Binder design against PTS fructose transporter subunit IIA

The binder covers a surface of PTS fructose transporter subunit IIA, from a Gammaproteobacteria bacterium, where helices, loops and a stretch of strand form a nonpolar patch bordered by charged residues. All structures and binding outcomes here are computed, not measured.

Target sequence: MDIGTILTSQCTRAALAAPSRKRALQAASELLASNQLDGSTPISARLLFDELMSRERLGSTGLGDGVAIPHCRMPCKEIQAAFLHLAQGVDFDAIDGQSVDLLFVLVVPTDDNTAHLEILANLARVFSNPDNRATLRGAKSDAQLFEVMAGLCSSEAT

Starting binder, the first lead: SKEIIKKLEKMLKELKKVFNEAKKDKGLSDKEVKKELEKFLKRVIKKDFPPDPKYRTQRAILIILLFFVKDTDNPNLAYIEMQDITHKMIKELQ

Here is the predicted structure of the unmutated complex.
């Protein structure tokens, strides 16, 4: 999978200070709203945050092992993502009870029926490998975190 | 691993049974069929793929399927995708 079609280094943050799930999702929402492609429909950071929180209330997107994949639908043209490594793990009501420090936030067009499912499954494969999680957690900058993530997604696809 | 393949094949058989009973035999609404698929996946994740390192990949993918079932209004599509993803997992293990 070529993650560069949905994730940019501008929406990737290493060692982000966020003290809670709400603050982490707020930060992701602000990144996505601020880094829209030219000519795309503007996304309200507040509306995106509300939709992400609303989705979490249906059931946590925490996969376990410190990973969550928050996602929601928005009136946008294409799938977009933000990727955060938090400086400190936060409570996400994850299935294994562990704090979450790796968040891959996915924004899906409202008319997308299934395309995001394959993306989510591929992300789950990447994150299920403990060596991949260790490499991601060791990244020293936003650019390095993005490059590691892009490389891991390309490798798992083959 | 042969154990994981056996569990996934068993899941496929049970999934077909759950869906056909809900949709065809009982004539449940789309909302009710969706609930039955969610309940089925939760049970499979909890009972057959507990948090054990040997199941980590399959468990993560099954949790993604549960997210998808919760997100969709179309239980027929959910059923098809559950089958397709599960077949893909089996093929990758072979």
């Amino acid at each position: 999978m070529d993650i560069g079609t949905i994730l940019t280094s501008q929406c990737t943050r290493a060692a982000l200070a966020a003290p809670s799930r709400k603050r982490a999702l707020q930060a992701a929402s602000e990144l996505l709203a601020s880094n829209q492609l030219d000519g795309s429909t503007p996304i309200s950071a507040r509306l995106l945050f509300d939709e992400l929180m609303s989705r979490e209330r249906l059931g946590s997107t925490g996969l376990g092992d410190g990973v969550a994949i928050p996602h929601c639908r928005m009136p946008c043209k294409e799938i977009q993502a933000a990727f955060l490594h938090l400086a400190q793990g936060v409570d996400f009501d994850a299935i294994d009870g562990q704090s979450v420090d790796l968040l891959f936030v996915l924004v899906v067009p409202t008319d997308d029926n299934t395309a995001h499912l394959e993306i989510l499954a591929n992300l789950a494969r990447v994150f299920s490998n403990p060596d991949n999680r260790a490499t991601l957690r060791g990244a020293k900058s936003d650019a390095q975190l993005f490059e590691v993530m892009a490389g891991l997604c390309s490798s798992e696809a083959t | 691993s042969k154990e994981i393949i056996k569990k996934l094949e068993k899941m496929l058989k049970e999934l077909k049974k759950v869906f056909n009973e809900a949709k065809k035999d009982k004539g449940l609404s789309d909302k009710e069929v969706k609930k039955e698929l969610e309940k089925f996946l939760k049970r499979v994740i909890k009972k057959d793929f507990p948090p054990d390192p040997k199941y980590r990949t399959q468990r993560a993918i099954l949790i993604i399927l549960l997210f998808f079932v919760k997100d969709t209004d179309n239980p027929n599509l959910a059923y098809i995708e559950m089958q397709d993803i599960t077949h893909k997992m089996i093929k990758e293990l072979q």

Each variant is made from the current lead and compared with it.

1. What is the predicted binding consequence of I61M+E81A? Result: Decline, a large one. Binder Ile61, on helix 3, lies against target Arg125, and Glu81, on helix 4, against target Leu117. The variant has no reliable placement, and neither replacement can be singled out.

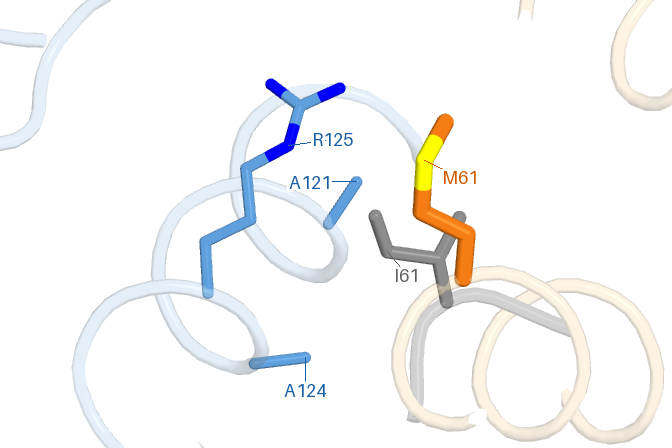
I61M near target Ala121, Ala124 and Arg125, with the old side chain gray, the new orange and target residues blue. Here and below, any dashes link polar atoms that lie close in one sampled model; some don't hold up in repeat predictions, and the text doesn't count them.

2. How does F67Y affect predicted recognition of the target? Result: Recognition suffers. Binder Phe67, on helix 3, nestles among target Ser60, Thr61, Leu63, Ile69 and His71. With tyrosine the binding position becomes uncertain, perhaps because this pocket lacks room for a hydroxyl.

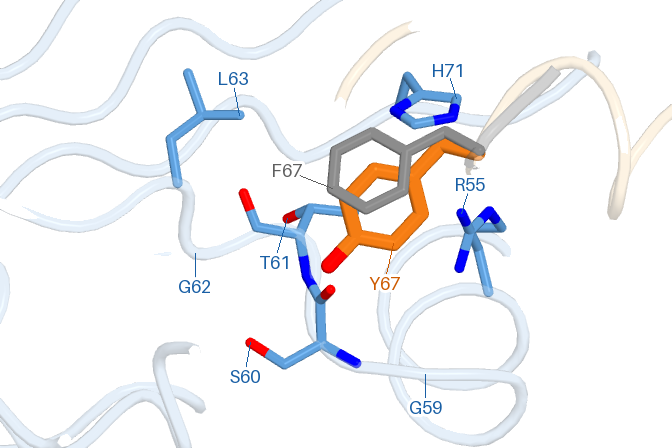
F67Y, laid onto the earlier design's pose, near target Thr61, Leu63 and His71.

3. How is modelled binding affected by F67M? Result: Positively, by a wide margin. Met67 gives up target Ser60 but keeps Thr61, Leu63, Ile69 and His71. A flexible nonpolar chain probably fits this pocket better than a rigid ring. This becomes the current lead.

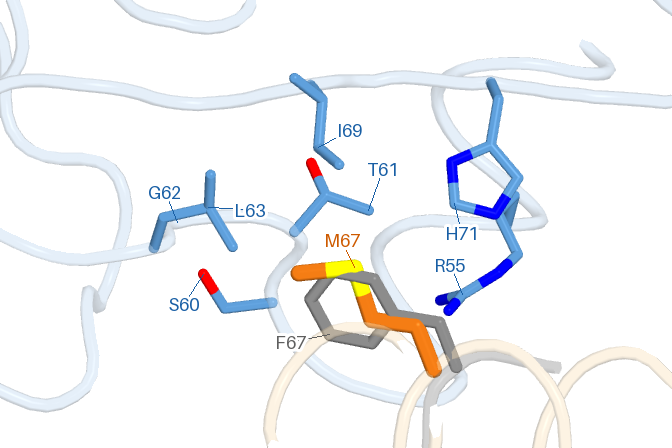
F67M amid target Thr61, Leu63, Ile69 and His71.

4. Is predicted binding tighter, looser or the same with I64F+K70M? Result: Much looser. Binder Ile64 sits among target Leu63, Ile69, Leu120 and Ala124, while Lys70 only grazes Arg55, Leu58 and Gly59. No dependable complex emerges. A ring may crowd the nonpolar patch, though K70M could contribute.

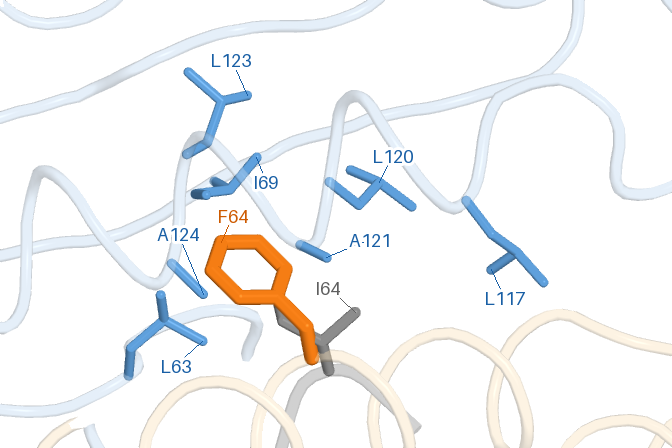
I64F among target Leu63, Ile69, Leu120 and Ala124.

5. What is the expected effect of K88E? Result: Expected to diminish binding greatly. Binder Lys88, on helix 4, forms a salt bridge with target Glu118. Glutamate plausibly turns attraction into repulsion, and the binder's placement becomes unreliable.

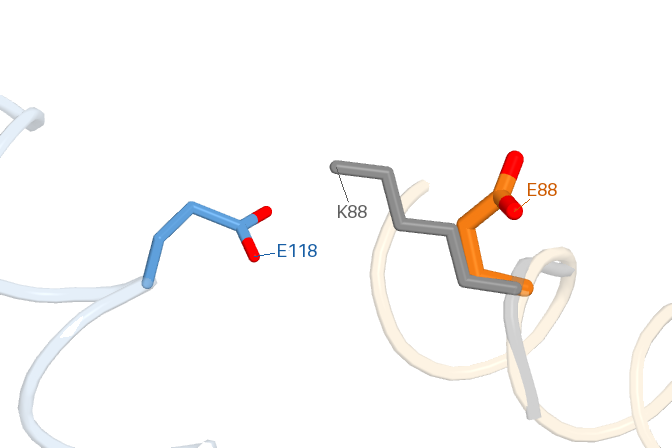
K88E, laid onto the earlier design's pose, beside target Glu118.

6. What is the predicted binding consequence of T57L+M67D? Result: A steep decline. Binder Thr57 only brushes target Arg125 and Ser128, whereas Met67 fills the pocket by Leu63 and Ile69. The variant finds no convincing position. Burying a charge there is the likelier cause, but it is not isolated.

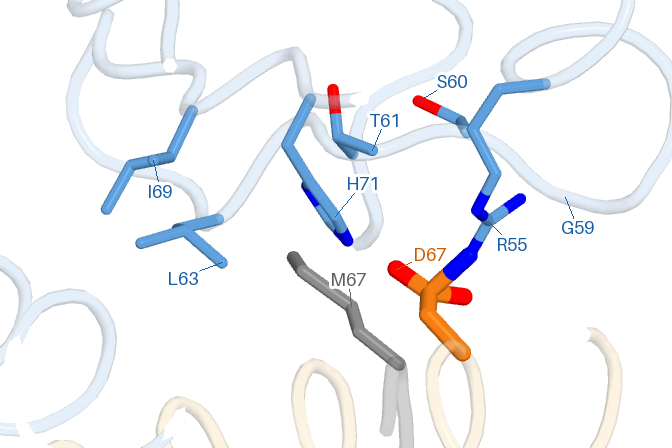
M67D near target Thr61, Leu63, Ile69 and His71.

7. What does L77W do to modelled recognition? Result: Recognition suffers badly. Binder Leu77, on helix 4, touches target Thr114. Tryptophan also reaches Asn113, but binder Glu81 loses Thr114. The ring may be too bulky for this loop, although these small shifts hardly explain so large a drop.

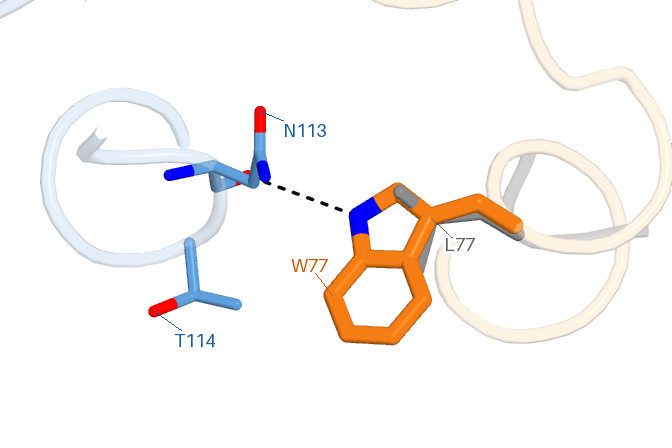
L77W beside target Asn113 and Thr114.

8. How is predicted binding affected by R56S+I85M? Result: Positively. Binder Arg56 rests against target Ser128 and Pro130, while serine merely skims Ser128. On helix 4, Met85 keeps isoleucine's contact with target Leu117 and adds Ala121. Binder Asp71 gains a hydrogen bond to target His116. Methionine's reach may help, but either replacement could be responsible. Both enter the current lead.

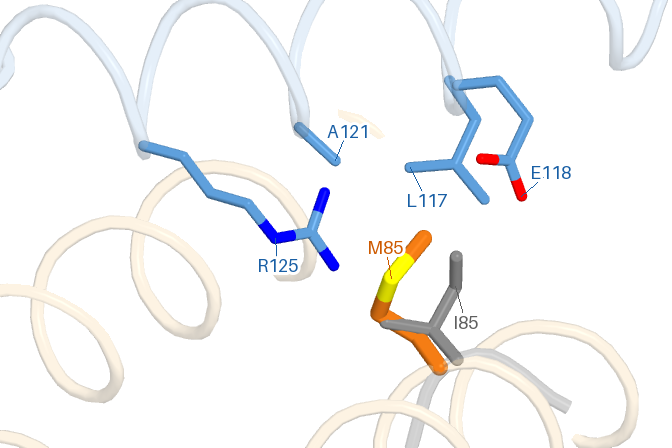
I85M near target Leu117 and Ala121.

9. Does I61L+K70P make predicted binding tighter, looser or the same? Result: Tighter. Binder Leu61 keeps target Arg125 and adds Ala121. Pro70 trades lysine's Gly59 contact and hydrogen bond to the target Leu58 backbone for packing against Arg55 and Leu58. Binder Ile45 gains target Ile95 and Asp71 settles against His116, while Thr57 loses its hydrogen bond to Ser128 and Met85 leaves Ala121. Closer nonpolar fit may explain the gain, and the pair is carried forward.

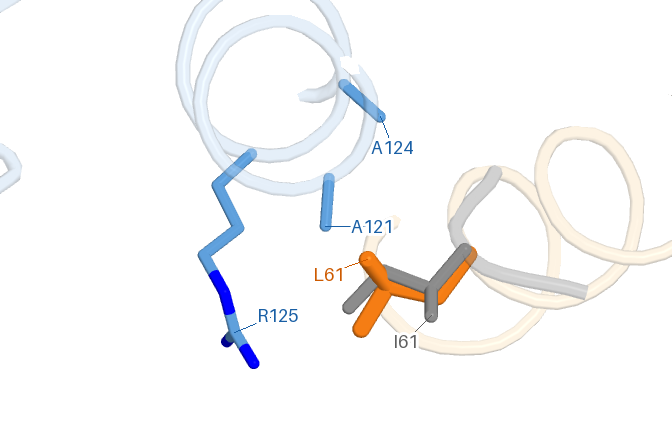
I61L near target Ala121, Ala124 and Arg125.

10. What effect is expected from E92N? Result: Essentially none on binding. Binder Glu92, on helix 4, forms a salt bridge with target Arg125, whereas asparagine has no lasting partner. Water may compete for this pair, making it worth little. The current lead keeps Glu92.

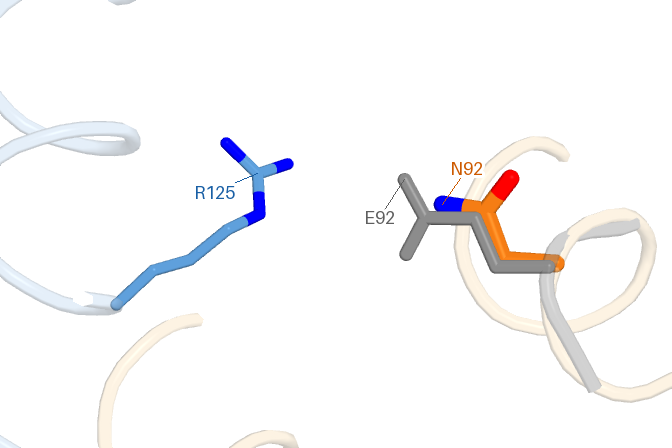
E92N near target Arg125.

11. What is the predicted consequence of L66D for binding? Result: A large decline. Binder Leu66 only brushes target Ile95, and aspartate makes no consistent contact. Binder Ile45 loses Ile95, Met67 loses His71, Leu61 shifts from Arg125 to Leu120 and Ala124, and Ile64 gains Ile69. These scattered changes suggest that leucine supports the seating of helix 3.

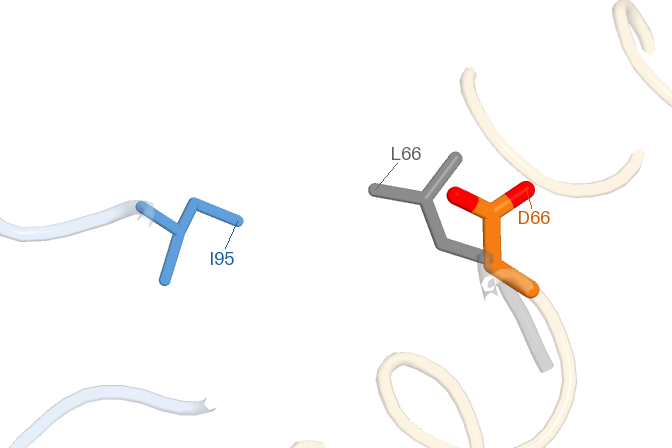
L66D near target Ile95.

12. How does F68A affect predicted recognition? Result: Recognition looks essentially the same. Binder Phe68 lies against target His116 and Leu117, while alanine scarcely reaches Leu117. Binder Met67, Asp71 and Leu77 also lose touch with target Leu63, Arg73 and Thr114, respectively. The contacts do not explain why this costs so little. The current lead is unchanged.

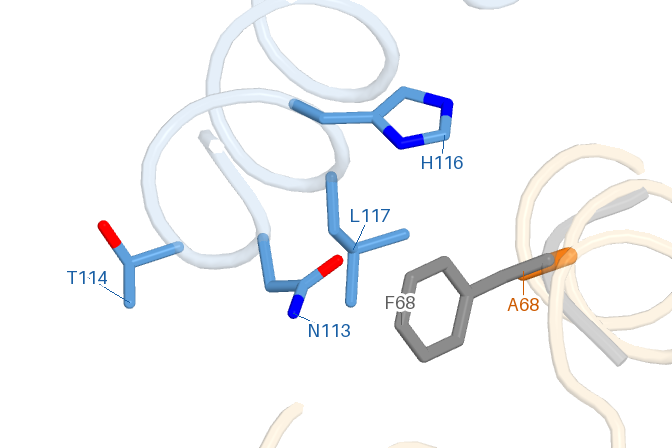
F68A beside target His116 and Leu117.

13. How is computed binding affected by A60I+D71Y? Result: Very negatively. Binder Ile60 adds target Ser128 to alanine's Ala124 contact. Binder Asp71 forms a salt bridge with target Arg55, hydrogen bonds with His71 and His116, and a backbone hydrogen bond with Arg73. Tyrosine merely leans on Arg55, His71 and Arg73. Losing that polar network probably hurts, though bulk at binder position 60 may too.

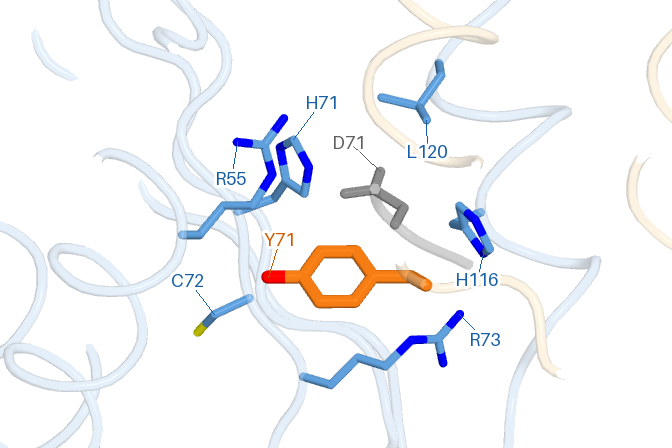
D71Y among target Arg55, His71, Arg73 and His116.

14. Is modelled binding tighter, looser or the same with L61Q+P70K? Result: Far looser. The binder gives up Leu61, which meets target Ala121 and Arg125, and Pro70, which meets Arg55 and Leu58. No trustworthy arrangement results. Earlier leads accommodate Lys70, so suspicion falls more on the polar glutamine.

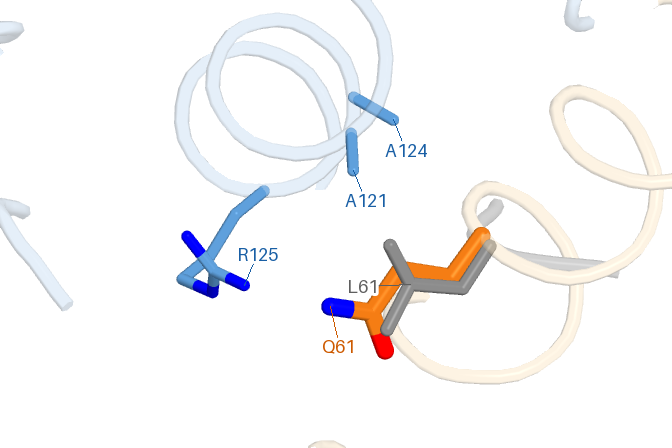
L61Q near target Ala121, Ala124 and Arg125.

15. What is the expected effect of L66N+M85K? Result: Expected to diminish binding sharply. Binder Asn66 loses leucine's faint contact with target Ile95. Lys85 retains methionine's contact with target Leu117 and adds a salt bridge to Glu118, but binder Asp71 packs less closely with target His71 and His116. As with L66D, polarity at position 66 may be costly, though M85K is not cleared.

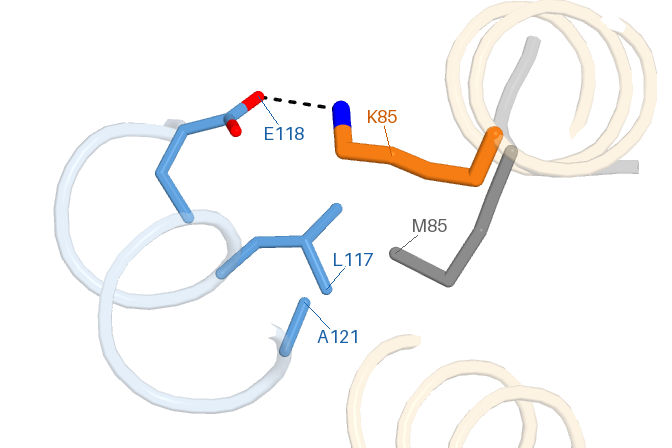
M85K near target Leu117 and Glu118.

16. What is the predicted binding consequence of A60W+L61Q? Result: A severe decline. Binder Ala60 touches only target Ala124, while tryptophan also spreads over Leu63, Asp65, Val67, Phe127 and Ser128. Gln61 swaps leucine's packing for Ala124 contact and a hydrogen bond to the Ala121 backbone. Binder Ile45 loses target Ile95, and Phe68 shifts from Leu117 to His71 and Leu120. The larger footprint may come from a displaced helix, with either replacement to blame.

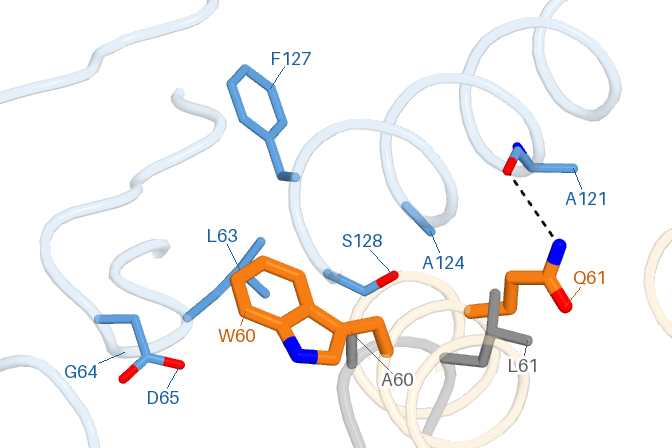
A60W and L61Q near target Leu63, Ala121, Ala124 and Phe127.

17. How does L61F+F68V affect modelled recognition? Result: Recognition suffers. Binder Phe61 holds neither of leucine's partners, target Ala121 and Arg125. Val68 loses His116 and only grazes Leu117. Binder Ala60 gains target Leu63, while Met67 loses it and His71. Since F68A is tolerated, L61F is the likelier cause, though valine may differ from alanine.

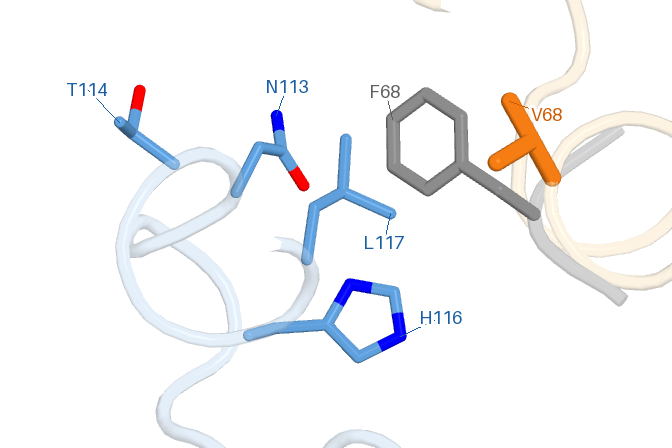
F68V beside target His116 and Leu117.

The best design overall is variant 9, carrying R56S+I61L+F67M+K70P+I85M. It is predicted to bind far better than the start, with a confidently modelled interface.

Final sequence: SKEIIKKLEKMLKELKKVFNEAKKDKGLSDKEVKKELEKFLKRVIKKDFPPDPKYSTQRALLIILLMFVPDTDNPNLAYIEMQDMTHKMIKELQ

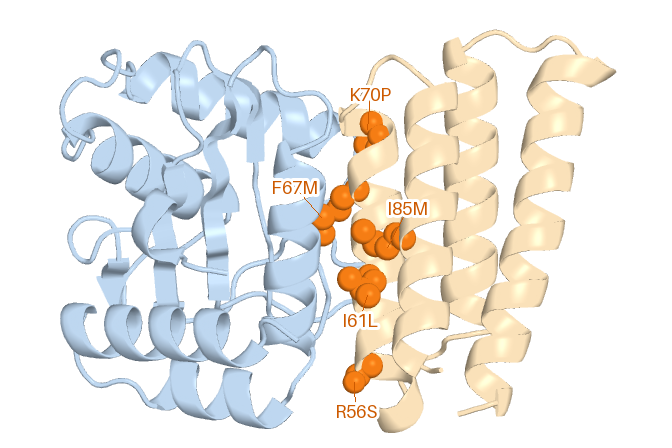
The final complex, target pale blue and binder pale orange, with side chains that differ from the start as orange spheres.

The predictions favor nonaromatic, nonpolar side chains along binder helix 3. The clearest case is methionine at 67, by target Thr61, Leu63 and His71. Ile63 and Ile64 cover target Leu63, Ala60 fits against Ala124, Leu61 meets Ala121 and Arg125, and Leu66 seems to lend support. Next to these, Pro70 rests on target Arg55 and Leu58, and Asp71 supplies a compact acid for target Arg55, His71 and His116. On helix 4, the favored design has Leu77 at target Thr114, Met85 at Leu117 and Lys88 near Glu118. The binder's Phe68 ring and Glu92 salt bridge each appear dispensable.

Single replacements argue against tyrosine at binder position 67, tryptophan at 77, and acids at 66 or 88. Paired replacements argue, less firmly, against bulk at 60 or 64, glutamine or phenylalanine at 61, aspartate at 67, and losing Asp71. Overall, the predictions favor side chains that fit this surface over those that simply touch more of it.